# Editing a nanobody against an ABM domain-containing protein

The target is an ABM domain-containing protein from Actinomycetota.

Target sequence: MLVVTRFVVEDPAGFPERAHAALGALAACPGYLRGSLGRAYDDPAHWTILTEWASVGAYRRALSNFDVKMHATPLLAQSLDEPSAFEELAVVAPGGELTVTASDRA

Starting nanobody, numbered sequentially along its chain: EVQLVESGGGLVQAGGSLRLSCAASGFTLSDLDSGWYRQAPGKQRVVVASITRDGRTGYPDSVKGRFTISRDNAKNTVYLQMNSLKPEDTAVYYCAKRPGPDSFKDHWGQGTQVTVSS

Co-folded model of the target and the binder:
Amino acid sequence: MLVVTRFVVEDPAGFPERAHAALGALAACPGYLRGSLGRAYDDPAHWTILTEWASVGAYRRALSNFDVKMHATPLLAQSLDEPSAFEELAVVAPGGELTVTASDRA
Amino acid sequence: EVQLVESGGGLVQAGGSLRLSCAASGFTLSDLDSGWYRQAPGKQRVVVASITRDGRTGYPDSVKGRFTISRDNAKNTVYLQMNSLKPEDTAVYYCAKRPGPDSFKDHWGQGTQVTVSS
Repeated sequence: MLVVTRFVVEDPAGFPERAHAALGALAACPGYLRGSLGRAYDDPAHWTILTEWASVGAYRRALSNFDVKMHATPLLAQSLDEPSAFEELAVVAPGGELTVTASDRA
Repeated sequence: EVQLVESGGGLVQAGGSLRLSCAASGFTLSDLDSGWYRQAPGKQRVVVASITRDGRTGYPDSVKGRFTISRDNAKNTVYLQMNSLKPEDTAVYYCAKRPGPDSFKDHWGQGTQVTVSS
């Protein structure tokens, strides 16, 4: 499962530290696979947090965790109002074969 | 339609108490996590109380022992009892609910102002 949240940050002071705390709280939850904080090359006001989860259930349970509510939810509430949670329908590792999964959302 | 409406804010002297209410409509509060957050001017919105679907509560150290979250399922309402209020508790208080099965974004109320004078 893929979660992609985007932010427009006019004053970046303190934003990276908040993003680090949010990622730390999420990373402590069962089913977290990896995550990243990114900043757009072409627009330095645009930032993104990307996380990967073993299942949608794992992500929903993480959102119920109090440390996530303390450190991540306030930051995620400031993200752009757009879809953020995606099924993972195709994956390929370097030099590997493509793995394709049918969508559950017929 | 999902709605959260906060009430009970106002001006209070330091050491005083207030009880905030959050009336929910369009969903059943007991089916989801809910909580109270606050935002002071120029500050990040922060959690001050949470209650899980199964009734477990959580508080940050800054308010633990002074604030109590509760839920009345018959009235579909969540409350925040605030005691021993300090000027640093001055903020807009928001109630929020966790996303349902078809959404991954929290729903927020419009907020209620709490002002604590010294």

Nobody has measured binding here; every structure and outcome we discuss is a computed prediction.

## P99K

We begin with P99K, in the binder's CDR3 loop, and it brings a large predicted gain. Neither proline nor lysine keeps a steady contact with the target, but the binder shifts. Its Pro60 now rests on target Phe66, and its Asp102 gains a backbone hydrogen bond to target Tyr59, while its Tyr37 leaves target Thr73. The benefit may be indirect, with the loop free to settle differently once the rigid proline is gone. This mutant becomes the parent sequence, the design on which we make further edits.

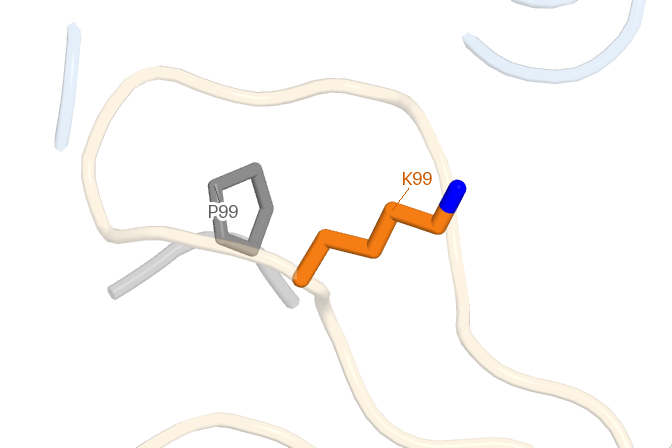
P99K, with the old side chain gray and the new one orange; target residues are blue in close-ups, though none is near enough to appear here. Here and below, any dashes link polar atoms that lie close in one sampled model; the discussion ignores those that don't recur across predictions.

## Y59F+R98K

Pairing Y59F in CDR2 with R98K in CDR3 gives a predicted loss. Binder position 59 only grazes target Phe66 with either ring. At 98, lysine keeps the positive charge and the contact with target Leu63, but drops arginine's hydrogen bond to target Ser64. That could contribute, although we cannot separate the two edits. Neither is kept.

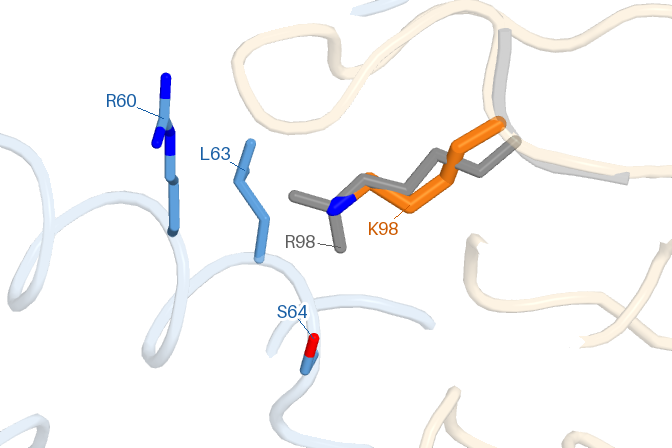
R98K beside target Arg60, Leu63 and Ser64.

## S50Y

With S50Y, in CDR2, we see a large predicted loss. The small serine sits against target Phe66. Tyrosine also reaches target Ser64 and Lys69 and hydrogen-bonds to the Ser64 backbone, while binder Phe104 loses touch with target Thr73. Despite its added contacts, the ring may be too bulky to let the rest of the interface sit well. Serine stays.

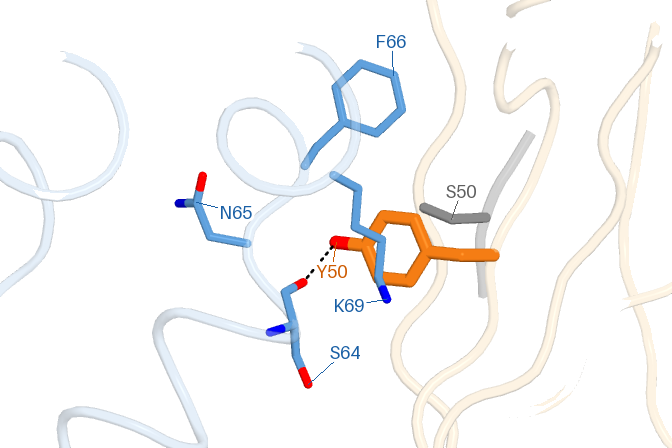
S50Y among target Ser64, Asn65, Phe66 and Lys69.

## G58Y+F104W

The mutant G58Y+F104W produces a large predicted loss. In CDR2, Gly58 brushes target Phe66, whereas tyrosine finds no lasting partner. In CDR3, Phe104 lies against target Thr5, Thr73, Leu76, Ala77 and Ser84; tryptophan retains only Thr5 and Leu76 and adds target Tyr59. The binder moves, losing hydrogen bonds from its Arg98 and Asp102. Either enlarged side chain could be forcing that move, and we discard both.

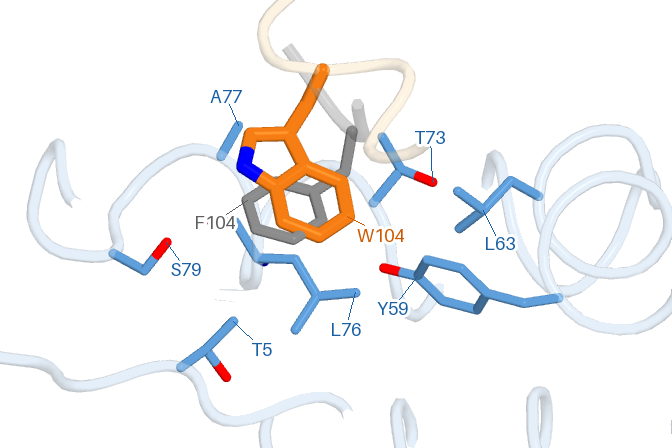
F104W with target Thr5, Tyr59, Leu63, Thr73, Leu76, Ala77 and Ser79.

## F104L

F104L leaves the prediction essentially unchanged. Of the target residues that phenylalanine touches, leucine holds on to Leu76 alone. Apparently a smaller hydrophobic side chain can serve here, so a shorter contact list need not mean a poorer design. With nothing gained, the parent sequence keeps Phe104.

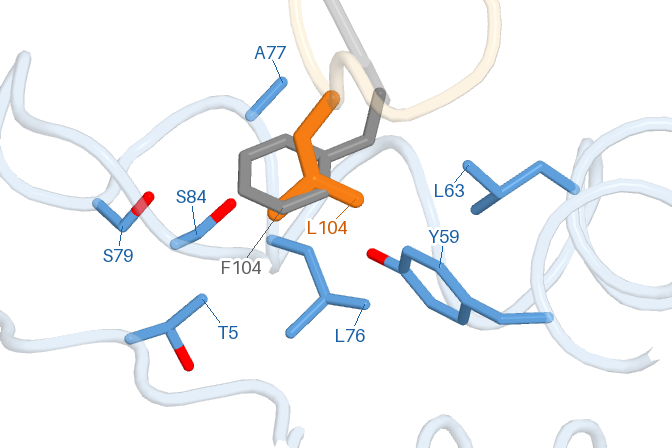
F104L with target Thr5, Tyr59, Leu63, Leu76, Ala77, Ser79 and Ser84.

## R98E

Reversing a CDR3 charge with R98E leads to a predicted loss. Glutamate gives up arginine's contacts with target Leu63 and Ser64 and forms a salt bridge with target Lys69. But the binder repositions, and its Asp102 loses both the backbone hydrogen bond to target Tyr59 and the salt bridge to target Arg60. The new charge pair seems not to repay that disruption, and we keep Arg98.

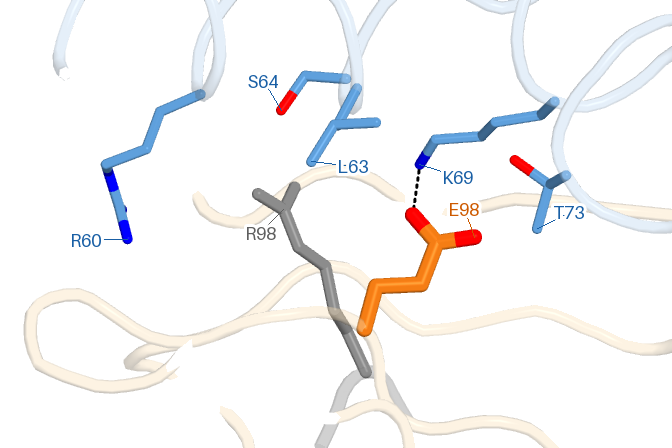
R98E near target Arg60, Leu63, Ser64, Lys69 and Thr73.

## R56T+D102F

Together, R56T and D102F yield a predicted gain. In CDR2, Arg56 has only a glancing contact with target Ser64, and threonine has no steady contact at all. In CDR3, Phe102 gives up aspartate's salt bridge to target Arg60 but lies against target Val56, Arg60 and Ala85, preserving the backbone hydrogen bond to target Tyr59. A ring plausibly suits this patch, since arginine offers a hydrocarbon stem as well as a charge.

Elsewhere, binder Phe104 picks up target Tyr59 and Leu63, binder Arg98 loses its hydrogen bond to target Ser64, and binder Arg53 comes near the similarly charged target Arg60. This mutant alone cannot apportion the credit. Both edits enter the parent sequence.

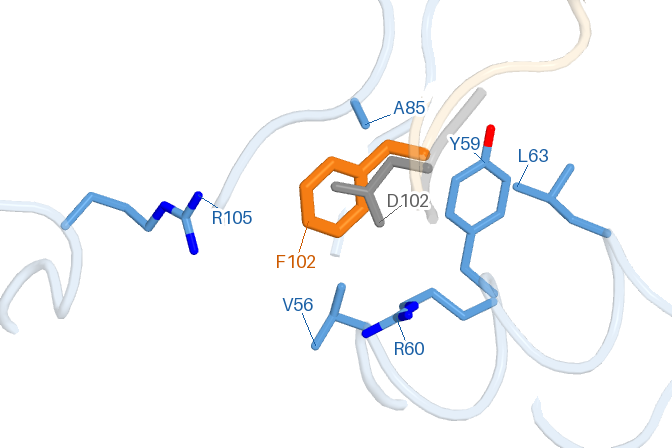
D102F with target Val56, Tyr59, Arg60, Leu63, Ala85 and Arg105.

## L32Y

In CDR1, L32Y comes out as a large predicted loss. Leucine scarcely reaches target Arg60, and tyrosine makes no stable contact, so the contacts do not explain the result. Perhaps leucine helps support the binder's own loops. It remains in place.

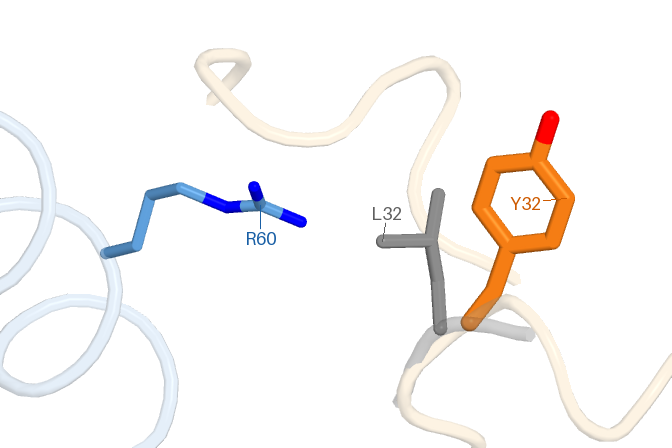
L32Y and target Arg60.

## Y59W

Y59W makes no appreciable difference to the prediction. Like the binder's tyrosine before it, tryptophan just skims target Phe66, which suggests that the larger ring has little to do at the interface. We leave the parent sequence alone.

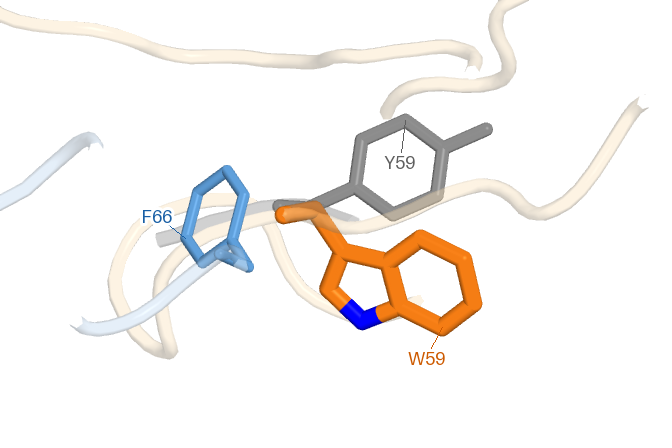
Binder edit Y59W and target Phe66.

## D33H

For D33H, in CDR1, the result is a large predicted loss. Aspartate nestles against target Ser64 and Lys69, with a hydrogen bond to the serine and a salt bridge to the lysine. Histidine still touches both, but replaces those bonds with a hydrogen bond to Lys69. Binder Arg98 also ends up near that lysine, positive facing positive. The missing negative charge is a likely cause, and Asp33 is retained.

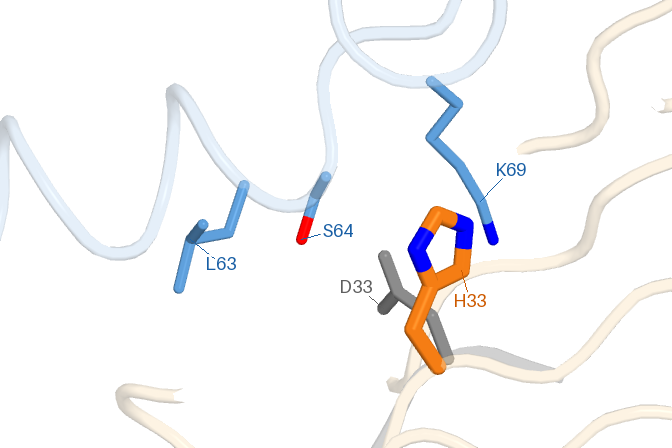
D33H beside target Leu63, Ser64 and Lys69.

## S103T

Adding a methyl group in CDR3, through S103T, earns a predicted gain. Serine and threonine each make only marginal contact with target Leu63, so the contacts offer no explanation. One possibility is that branched threonine steadies the loop between binder Phe102 and Phe104. We carry Thr103 into the parent sequence.

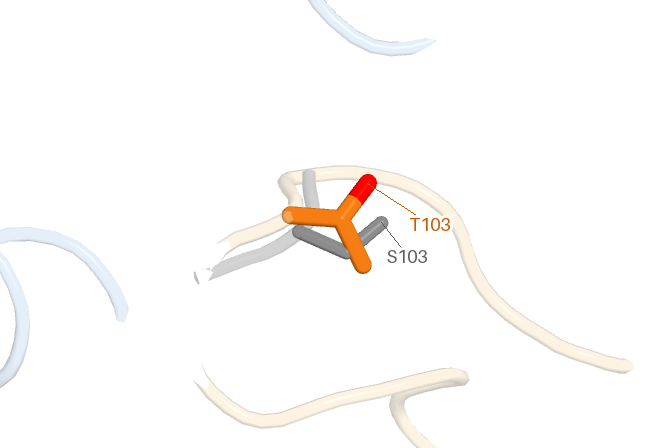
S103T, with no target residue close enough to be drawn.

## D33M

D33M results in a large predicted loss. Methionine still lies against target Ser64 and Lys69, but makes neither the hydrogen bond nor the salt bridge. Binder Tyr37 gains a hydrogen bond to Lys69, and binder Arg98 again approaches that positive charge. Filling the space appears to be no substitute for aspartate's polar bonds, and we drop the edit.

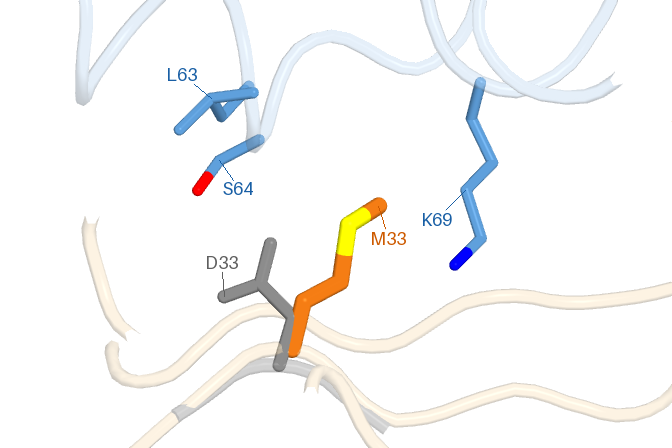
D33M beside target Leu63, Ser64 and Lys69.

## F102D

F102D restores the starting residue, and the outcome is a predicted loss. The salt bridge to target Arg60 returns, as does binder Arg98's hydrogen bond to target Ser64, but the ring's packing against target Val56, Arg60 and Ala85 disappears. Because binder Thr56 stays, this mutant isolates position 102. We can infer that covering this patch is worth more than pairing with its charge. Phe102 stays.

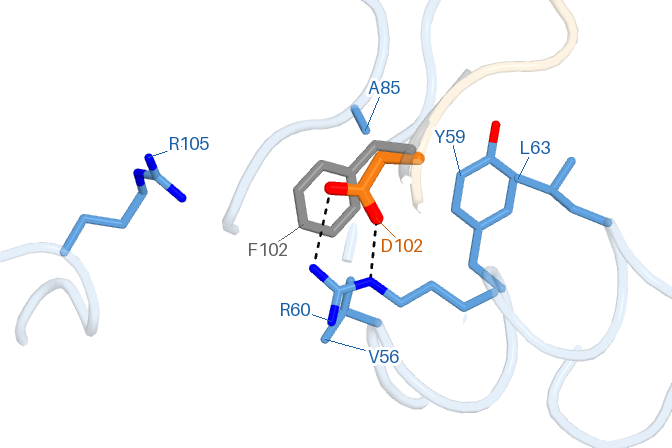
F102D with target Val56, Tyr59, Arg60, Leu63, Ala85 and Arg105.

## G58W+Y59W

Placing adjacent tryptophans in CDR2, G58W+Y59W, gives a predicted loss. Trp58 makes fuller contact with target Phe66 than glycine does, while Trp59 remains at its fringe. Binder Ser50 trades packing against target Lys69 for a hydrogen bond. Since Y59W alone is neutral in an earlier parent sequence, suspicion falls on G58W; glycine's small size or backbone freedom may matter. Neither edit goes forward.

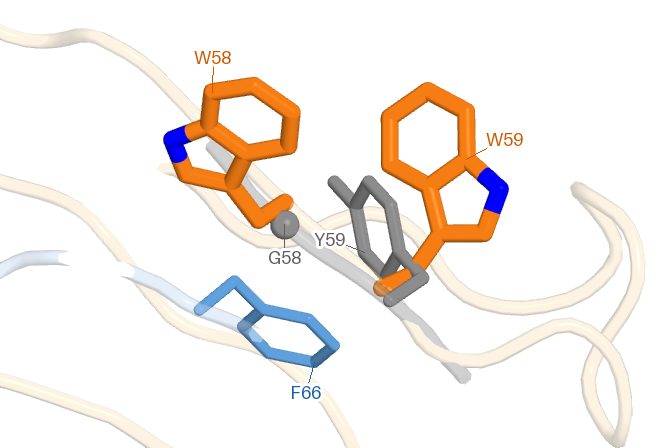
Binder edits G58W+Y59W and target Phe66.

## Y59T

With Y59T, the prediction holds about level. Threonine, like tyrosine, hardly meets target Phe66. This binder position accepts both a smaller and a larger residue, as we might expect at the edge of an interface. The parent sequence keeps its tyrosine.

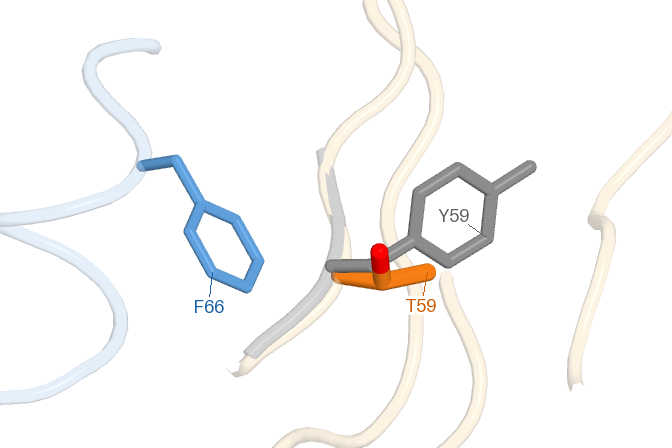
Binder edit Y59T and target Phe66.

## D33S+F102M

Combining D33S with F102M brings a large predicted loss. Ser33 touches target Ser64 and hydrogen-bonds to target Lys69, but cannot form a salt bridge. Met102 covers target Val56, Tyr59, Arg60 and Ala85, yet loses the backbone hydrogen bond to Tyr59. The result fits the other replacements of Asp33, although methionine may share the blame. We keep neither edit.

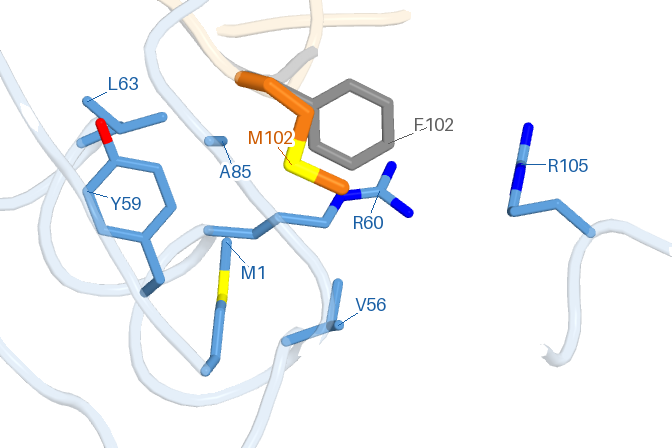
F102M with target Met1, Val56, Tyr59, Arg60, Leu63, Ala85 and Arg105.

## R56T+P99K+D102F+S103T

The best design overall carries R56T+P99K+D102F+S103T. It represents a large predicted gain over the starting nanobody, and its interface is modelled with confidence.

Final sequence: EVQLVESGGGLVQAGGSLRLSCAASGFTLSDLDSGWYRQAPGKQRVVVASITRDGTTGYPDSVKGRFTISRDNAKNTVYLQMNSLKPEDTAVYYCAKRKGPFTFKDHWGQGTQVTVSS

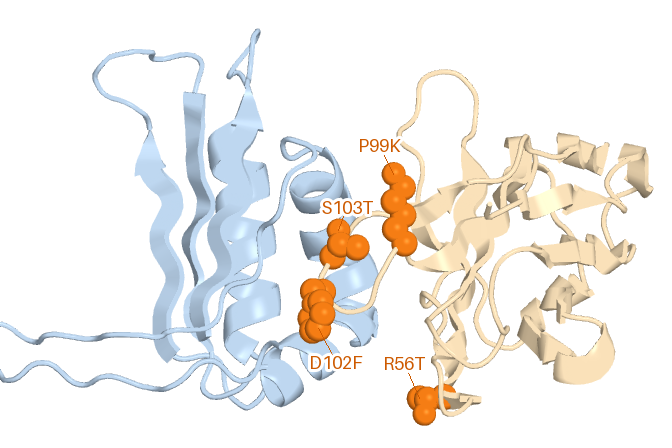
The whole final complex, with the target pale blue, the binder pale orange and the side chains that differ from the start as orange spheres.

So what does this target want from a binder? The predictions favor a negative charge at binder position 33, where aspartate engages target Ser64 and Lys69; every mutant lacking it suffers a large predicted loss. They also favor hydrophobic side chains in CDR3. Binder Phe102 covers target Val56, Arg60 and Ala85, while binder Phe104 meets target Leu26, Tyr59, Leu63, Thr73 and Leu76. Leucine does about as well at 104 in an earlier parent sequence.

Around these, binder Val47, Ser50 and Pro60 gather on target Phe66. Binder Arg98, preferred over glutamate, hydrogen-bonds to the target backbone at Leu63, and binder Lys105 does so at Ala77 and Ser79. The predictions also prefer the binder's Lys99, Thr103 and Leu32, which make little or no target contact and may act through loop shape. Binder position 59 appears tolerant.

What the predictions discourage on the binder is removing the charge at 33, returning to proline at 99 or aspartate at 102, and putting bulky rings at 32, 50 and probably 58, even where those rings add contacts.